# Nanobody mutations at the surface of a short chain dehydrogenase

A valine in a β-strand marks the binding site on this short chain dehydrogenase from Actinomycetes, offering its backbone for hydrogen bonding beside a largely nonpolar helix face. The binder is a nanobody (VHH). All structures and outcomes described here are computational predictions, and none has been checked by experiment.

Target sequence: MGLMAAVLIAGADEDAEIARRLVLAGHTVRFAPLDGASAESLDSLDVLVNIGGAAEETFEGAVESAARVLQTYLPLLQRSAVVVNVSGPRDSPSAAAVNIVTVQYAKAFPRMRINAVEQDAGAIVRMAQVGQDGPTGGYFDATGAPLW

Starting nanobody: QVQLVESGGGSVQAGGSLRLSCAASGNTSIIKAMGWFRQGPGKEREGVASILRDLGITYYTDSVKGRFTISQDNAKNTIYLQMNSLKPEDTAMYFCAGTFIYYSGLLKPSQYDYWGRGTQVTVSS

Here is the predicted structure of the unmutated complex.
């Protein structure tokens, strides 16, 4: 398991706490959107932290926002990459939407680890570092426990 | 389009202090980290100190720890290098640099995209 991953955080305002924890763990961190200089320095991405659905108030908006980020940045991901889809509050339309997007993409990309997580910096960072033998298509709470 | 301008260089006797400044202008909101590099006579450019602007993380090369302090004033888009207990081996052209990426251990020149023109620091014995 490599600790020096290239991470992209996308789909919301820059979250300094997630970035801080990932940098302290030894990773490189970029925020979307990628501009020319940032894109030119990038060979490939190991991890996508997708916050696109987390703040959406409707189910349909959350599906669209989460899926848009995935569709935009999946081509840059390594075949065995890790994707963390961040959901809004438990029992929200965002949580339902992000879970569905997560399951569908995990089925489509079985070599990747694609999971949903509640919006908590520690949980996001833990799931961003899951290994190739780790879960995929799952949904995890702020403590890292599975929600199903 | 980011521009970096260093100031504060000069000559000082060993044991003295200097404070370098680097002002960033242009599209500065995209700069994630800034740092100081130096190049002495006949030597390669080396990292001195860096700061990850919004993360509260700093890095120092071993030879300056305890003597140099990097700091920032984000309202002025400026970083500083306070250099205390200066030694003749600190004599170098000091460069300010910036990057769009948060790297761990951000002291390598290849990690930086924008560079200032440099300011000379000369420490006489």
């Amino acid at each position: 398991m490599g600790l020096m991953a290239a991470v992209l955080i996308a789909g919301a305002d820059e979250d300094a706490e997630i970035a801080r924890r990932l940098v302290l763990a030894g990773h490189t961190v970029r925020f979307a959107p990628l501009d020319g200089a940032s894109a030119e320095s990038l060979d490939s991405l190991d991890v996508l932290v997708n916050i696109g659905g987390a703040a959406e108030e409707t189910f349909e908006g959350a599906v669209e926002s989460a899926a848009r980020v995935l569709q935009t940045y999946l081509p840059l991901l390594q075949r065995s990459a890790v994707v963390v889809n961040v959901s809004g509050p438990r029992d929200s339309p965002s949580a339902a939407a992000v879970n569905i997007v997560t399951v569908q993409y995990a089925k489509a990309f079985p070599r990747m680890r694609i999971n949903a997580v509640e919006q908590d910096a520690g949980a996001i960072v833990r799931m961003a570092q899951v290994g190739q033998d780790g879960p995929t298509g799952g949904y995890f709470d702020a403590t890292g426990a599975p929600l199903w | 389009q980011v521009q970096l301008v260093e100031s504060g260089g000069g000559s000082v006797q060993a044991g003295g202090s200097l404070r370098l400044s680097c002002a960033a202008s242009g599209n500065t909101s995209i700069i994630k980290a800034m740092g100081w590099f130096r190049q002495g006579p006949g030597k390669e450019r080396e990292g001195v100190a860096s700061i990850l602007r919004d993360l509260g993380i700093t890095y120092y090369t071993d030879s300056v720890k305890g003597r140099f302090t990097i700091s920032q004033d984000n309202a002025k888009n400026t970083i500083y290098l306070q250099m205390n207990s200066l030694k003749p081996e600190d004599t170098a052209m000091y460069f300010c640099a910036g990057t769009f990426i948060y790297y761990s251990g951000l002291l390598k020149p290849s990690q930086y995209d924008y560079w200032g023109r440099g300011t000379q620091v000369t420490v006489s014995s």

Numbering is sequential along each chain, with no antibody scheme applied. At the start, binder Y102 makes a backbone hydrogen bond with that valine, target V29, while its CDR3 neighbours F100, I101, Y103 and S104 rest against target A37, R30, T28 and G26, respectively. In CDR2, L55 and I57 lie along the target helix bearing A16, R20 and L24, and in CDR1, K32 forms a salt bridge with target E14. Each trial mutates the best nanobody so far, called the parent.

## Trial 1: L106N

L106N is predicted to boost binding and is carried forward. This CDR3 position has no stable contact with the target as either leucine or the more polar asparagine, so the contacts do not explain the gain.

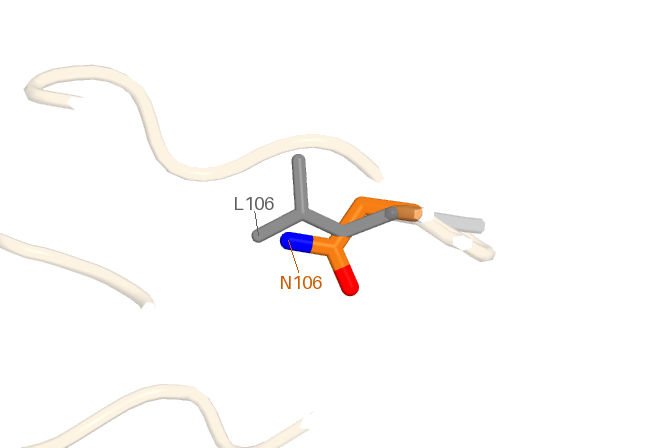
L106N, with the old side chain in gray and the new in orange; target residues, blue in the close-ups, are too distant to appear here. These views use one predicted model apiece and draw its polar contacts as dashes; a bond that most other predictions lack is treated as absent in the text.

## Trial 2: G56D + F100A + P109L

G56D + F100A + P109L outperforms the parent in silico, and all three mutations are kept. In the parent, binder F100 lies against target A37, S38 and S41, whereas alanine only grazes S38. Binder positions 56 in CDR2 and 109 in CDR3 make no lasting contact before or after. The aromatic ring appears dispensable, but the gain cannot be assigned to any one mutation.

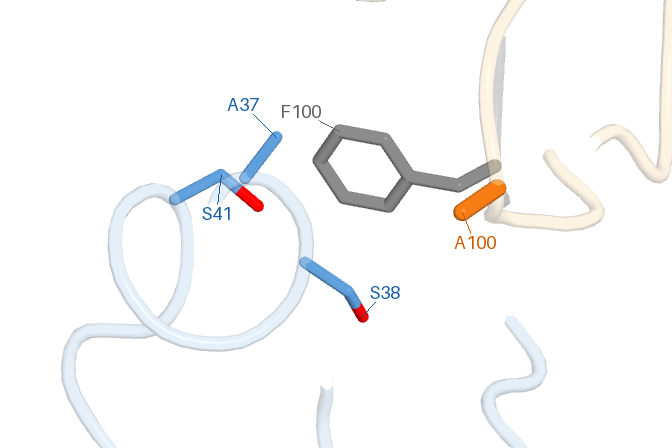
F100A beside target A37, S38 and S41.

## Trial 3: L55W + Y59G + Y102L

With L55W + Y59G + Y102L, predicted affinity is much lower, and the parent stands. Leucine at binder position 102 keeps the backbone bond to target V29 and the contacts with V23 and F31, but no longer reaches A19. In CDR2, W55 loses target V23, and G59 gives up a slight contact with the same residue. Binder D54 gains contact with target A16, while the salt bridge to target E14 disappears. Poorer coverage of the helix is a plausible cause, though the three effects cannot be separated.

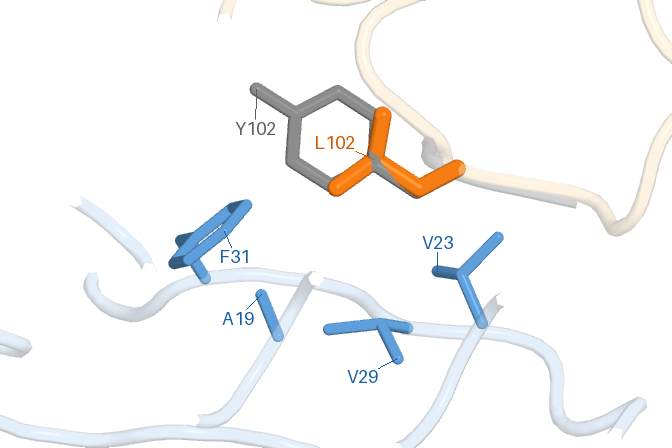
Y102L with target A19, V23, V29 and F31.

## Trial 4: Y103F

The Y103F variant is predicted to bind more weakly and is dropped. Either ring at this CDR3 position sits against target T28, so the contacts offer no explanation. The mutation removes only a hydroxyl, which suggests that a polar tip suits this location.

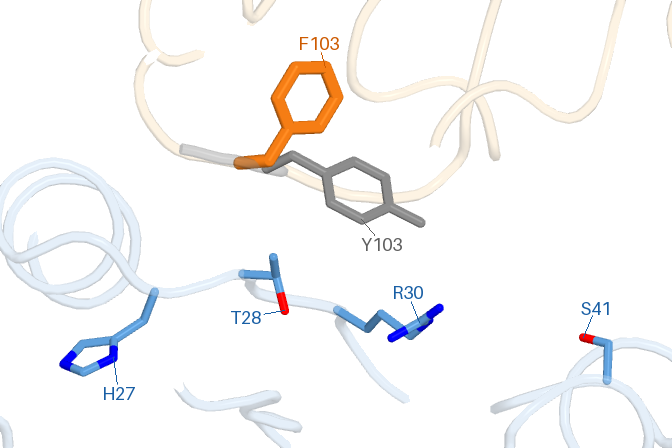
Y103F among target H27, T28, R30 and S41.

## Trial 5: I31L

I31L is predicted to be tolerated, with essentially no change in binding, and the parent is retained. The mutation exchanges two nonpolar isomers in CDR1, neither of which engages the target consistently.

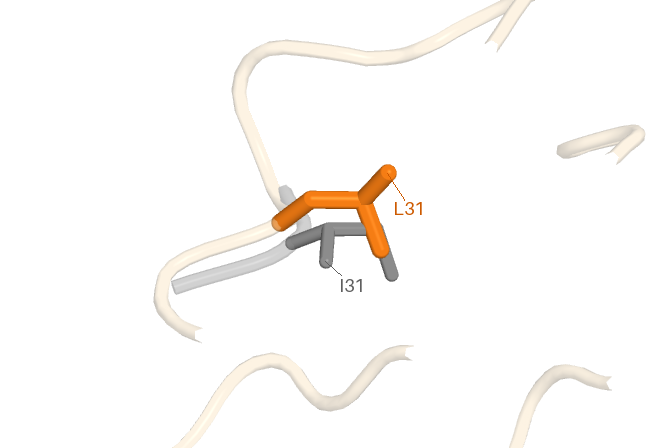
I31L, with no target residue near enough to draw.

## Trial 6: I31L + T58I

I31L + T58I is predicted to be advantageous and becomes the parent. Neither position makes a stable target contact before or after, but binder L55 gains a backbone hydrogen bond to target R20. Because I31L alone is neutral on the same parent, the gain points to T58I, by itself or together with L31. The isoleucine may act indirectly, adjusting how CDR2 settles on the helix.

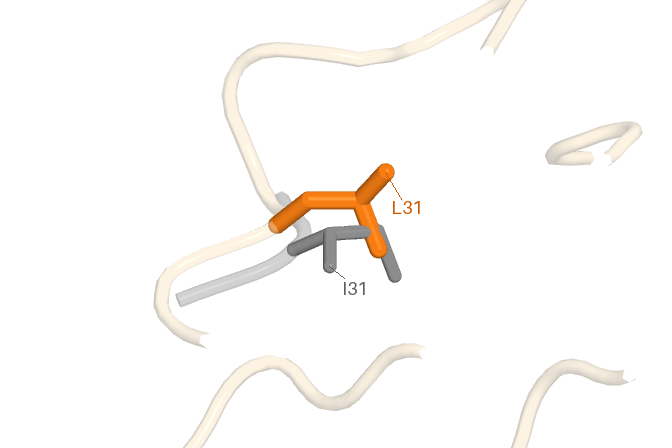
The I31L mutation of this pair, with no target residue in drawing range.

## Trial 7: Y103F

Y103F, repeated on the current parent, is predicted to diminish binding sharply and is rejected. Where tyrosine rests on target T28, phenylalanine only brushes V23, H27 and T28. Binder I101 also loses target S38, and binder D113 loses target A37. Two unfavourable results suggest that the hydroxyl helps to seat CDR3, although no hydrogen-bond partner is evident.

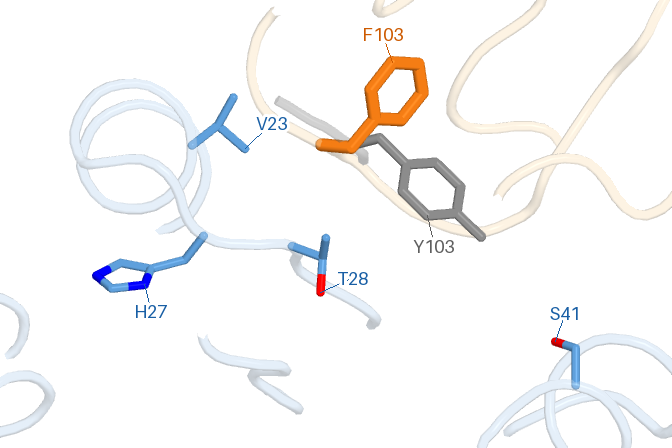
Y103F with target V23, H27, T28 and S41.

## Trial 8: D54E + Y102L

D54E + Y102L underperforms the parent in silico by a wide margin and is not kept. In CDR2, D54 sits near the like charge of target E14, whereas the longer glutamate lightly touches target A16 and R20. Binder L102 again keeps its backbone bond but misses target A19. The salt bridge from binder K32 is lost, as is the contact of binder L55 with target A16. Y102L is now common to two large losses, which implicates it without isolating it.

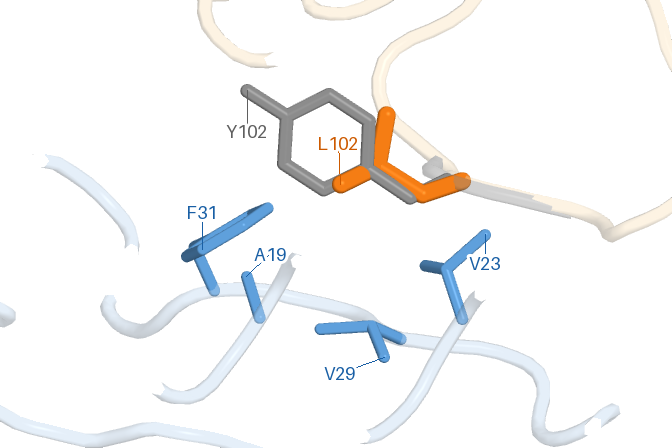
Y102L next to target A19, V23, V29 and F31.

## Trial 9: I101L

I101L is predicted to be strongly damaging, so isoleucine stays. In the parent, this CDR3 residue spans target R30 on the strand and S38 on a helix, but leucine reaches only R30. Binder Y102 also loses target V23, and binder D113 loses target A37. Since the two side chains are equal in size, shape probably matters: β-branching favours an extended backbone and may hold the loop in register with the strand.

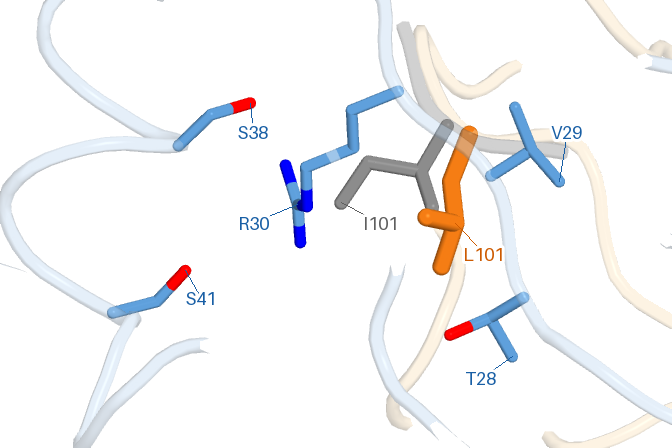
I101L with target T28, V29, R30, S38 and S41.

## Trial 10: L55W + I101D + S104Q

The L55W + I101D + S104Q variant is predicted to bind far more weakly and is discarded. In the parent, L55 covers target A16, A19, R20 and V23, and I101 meets target R30 and S38. Binder S104 fits against target G26 and hydrogen bonds to the V23 backbone. The variant cannot be placed reliably on the target, so its contacts are unknown. Enlarging two side chains while charging a nonpolar one may disrupt too much of the interface at once.

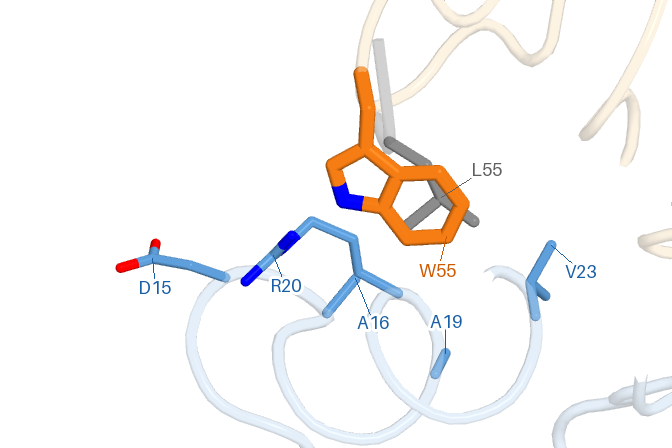
L55W with target D15, A16, A19, R20 and V23.

## Trial 11: Y102W

Y102W leaves predicted affinity far lower, and the parent is unchanged. Tryptophan keeps target A19 and V29, including the backbone bond, but loses V23 and F31. Binder K32, I101 and D113 also part from target E14, S38 and A37, respectively. Tyrosine seems to fit this CDR3 position closely, since neither the smaller leucine nor the larger tryptophan reaches all its partners.

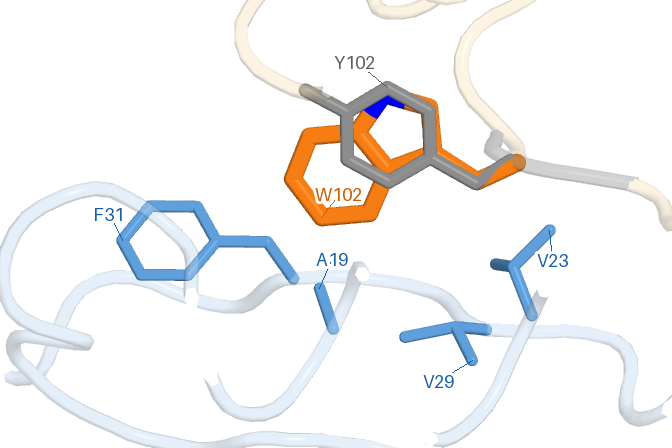
Y102W beside target A19, V23, V29 and F31.

## Trial 12: L31I + D54K + A100K

L31I + D54K + A100K underperforms in silico and is set aside. Binder A100 only skims target D35 and S38, whereas K100 forms a salt bridge with D35. Binder K54 removes the like-charge pairing with target E14 but makes little contact, and binder position 31 still has no stable partner. Meanwhile, binder I101 and D113 lose target S38 and A37. Better charge matching apparently fails to compensate for the other changes.

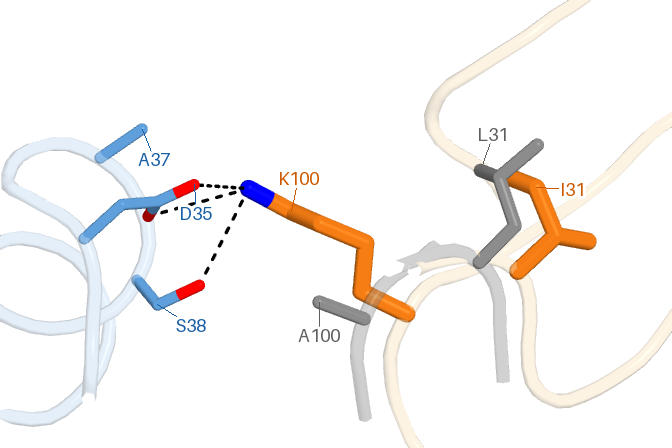
A100K and L31I, shown with target D35, A37 and S38.

## Trial 13: Y114R

With Y114R, predicted affinity is about the same, and the mutation is not adopted. Tyrosine at this CDR3 position grazes target A37, and arginine grazes both D35 and A37, consistent with a peripheral role. Binder D113 loses target A37 here too, so that loss need not be costly.

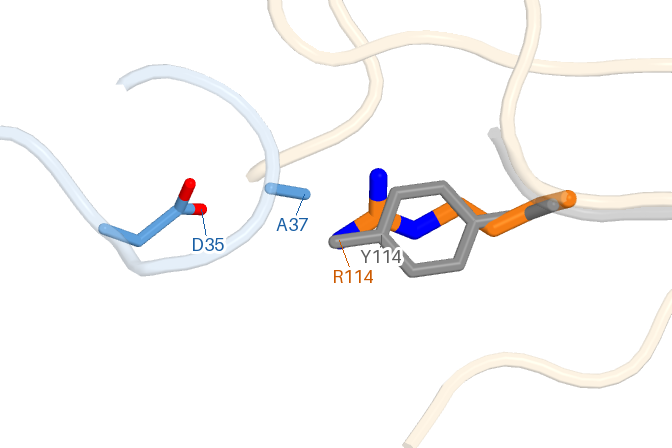
Y114R near target D35 and A37.

## Trial 14: D54Q + S104T

D54Q + S104T is predicted to diminish binding greatly, and the parent stands. Binder T104 keeps the serine's contacts with target V23 and G26 and adds a hydrogen bond to the H27 backbone. Binder Q54 sheds the charge near target E14 and lightly touches target A16 and R20. However, binder K32, I101 and D113 lose target E14, S38 and A37. Either mutation could be shifting the loops, and the extra hydrogen bond does not rescue the design.

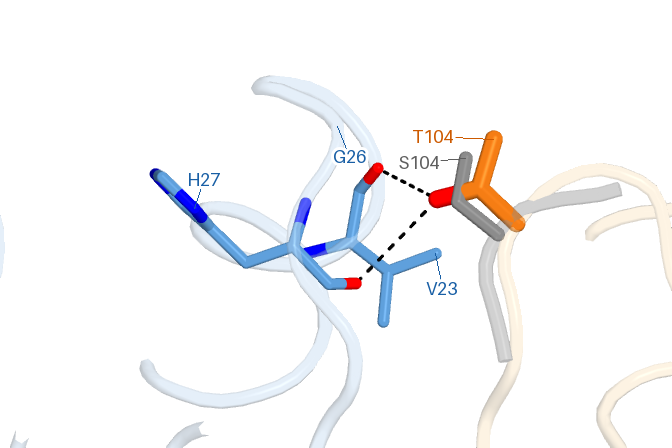
S104T with target V23, G26 and H27.

## Trial 15: D113L

The D113L variant is predicted to bind more tightly and is kept. Aspartate at this CDR3 position contacts target A37, while leucine covers both A37 and E40, and binder A100 now also rests on target A37. A nonpolar side chain probably suits the alanine methyl and the glutamate's aliphatic stem, and it removes a negative charge near an acidic residue.

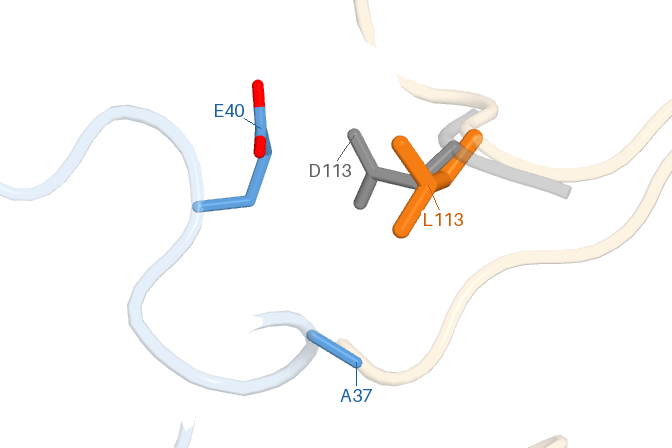
D113L beside target A37 and E40.

## The final design

The best design comes from trial 15 and carries I31L + G56D + T58I + F100A + L106N + P109L + D113L. Its predicted affinity is far higher than that of the starting nanobody, and its interface is modelled with confidence.

Final nanobody: QVQLVESGGGSVQAGGSLRLSCAASGNTSILKAMGWFRQGPGKEREGVASILRDLDIIYYTDSVKGRFTISQDNAKNTIYLQMNSLKPEDTAMYFCAGTAIYYSGNLKLSQYLYWGRGTQVTVSS

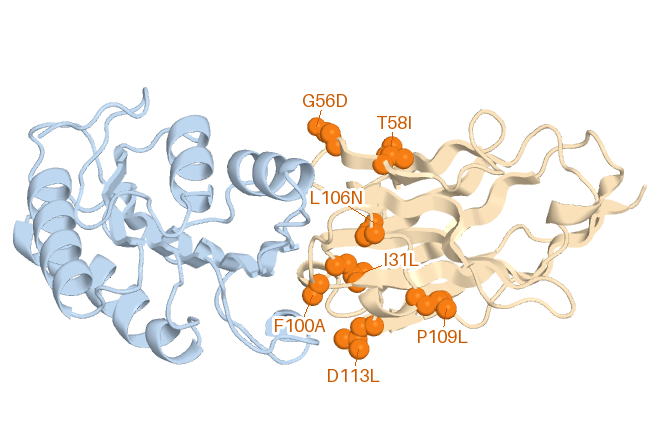
The final complex, with the target in pale blue, the nanobody in pale orange and the side chains that differ from the start as orange spheres.

## What the target wants from a binder

The predictions favour a CDR3 laid along the target strand from T28 to F31. Binder Y102 is central, bonding to the backbone of target V29 and reaching A19, V23 and F31. Around it, the favoured binder residues are a β-branched isoleucine at 101 against target R30, S38 and E40, a tyrosine at 103 on target T28, and a small polar serine at 104 beside target G26.

Aliphatic side chains cover the flanks. Binder L55 and I57 lie on the target helix from A16 to L24, while binder A100 and L113 meet target A37, with L113 extending to E40. Binder K32 ends up against target F31, so its early salt bridge does not appear essential.

The predictions argue against tryptophan at binder position 102, leucine at 101 and removal of the hydroxyl at 103. Y102L, L55W, larger residues at 104 and replacements of D54 also fare poorly, though they are tried only in combination. An added salt bridge or hydrogen bond brings no net predicted benefit in the variants that also lose CDR3 packing. The favoured designs keep binder residues 101 to 104 intact and change the rim of the interface or positions outside it.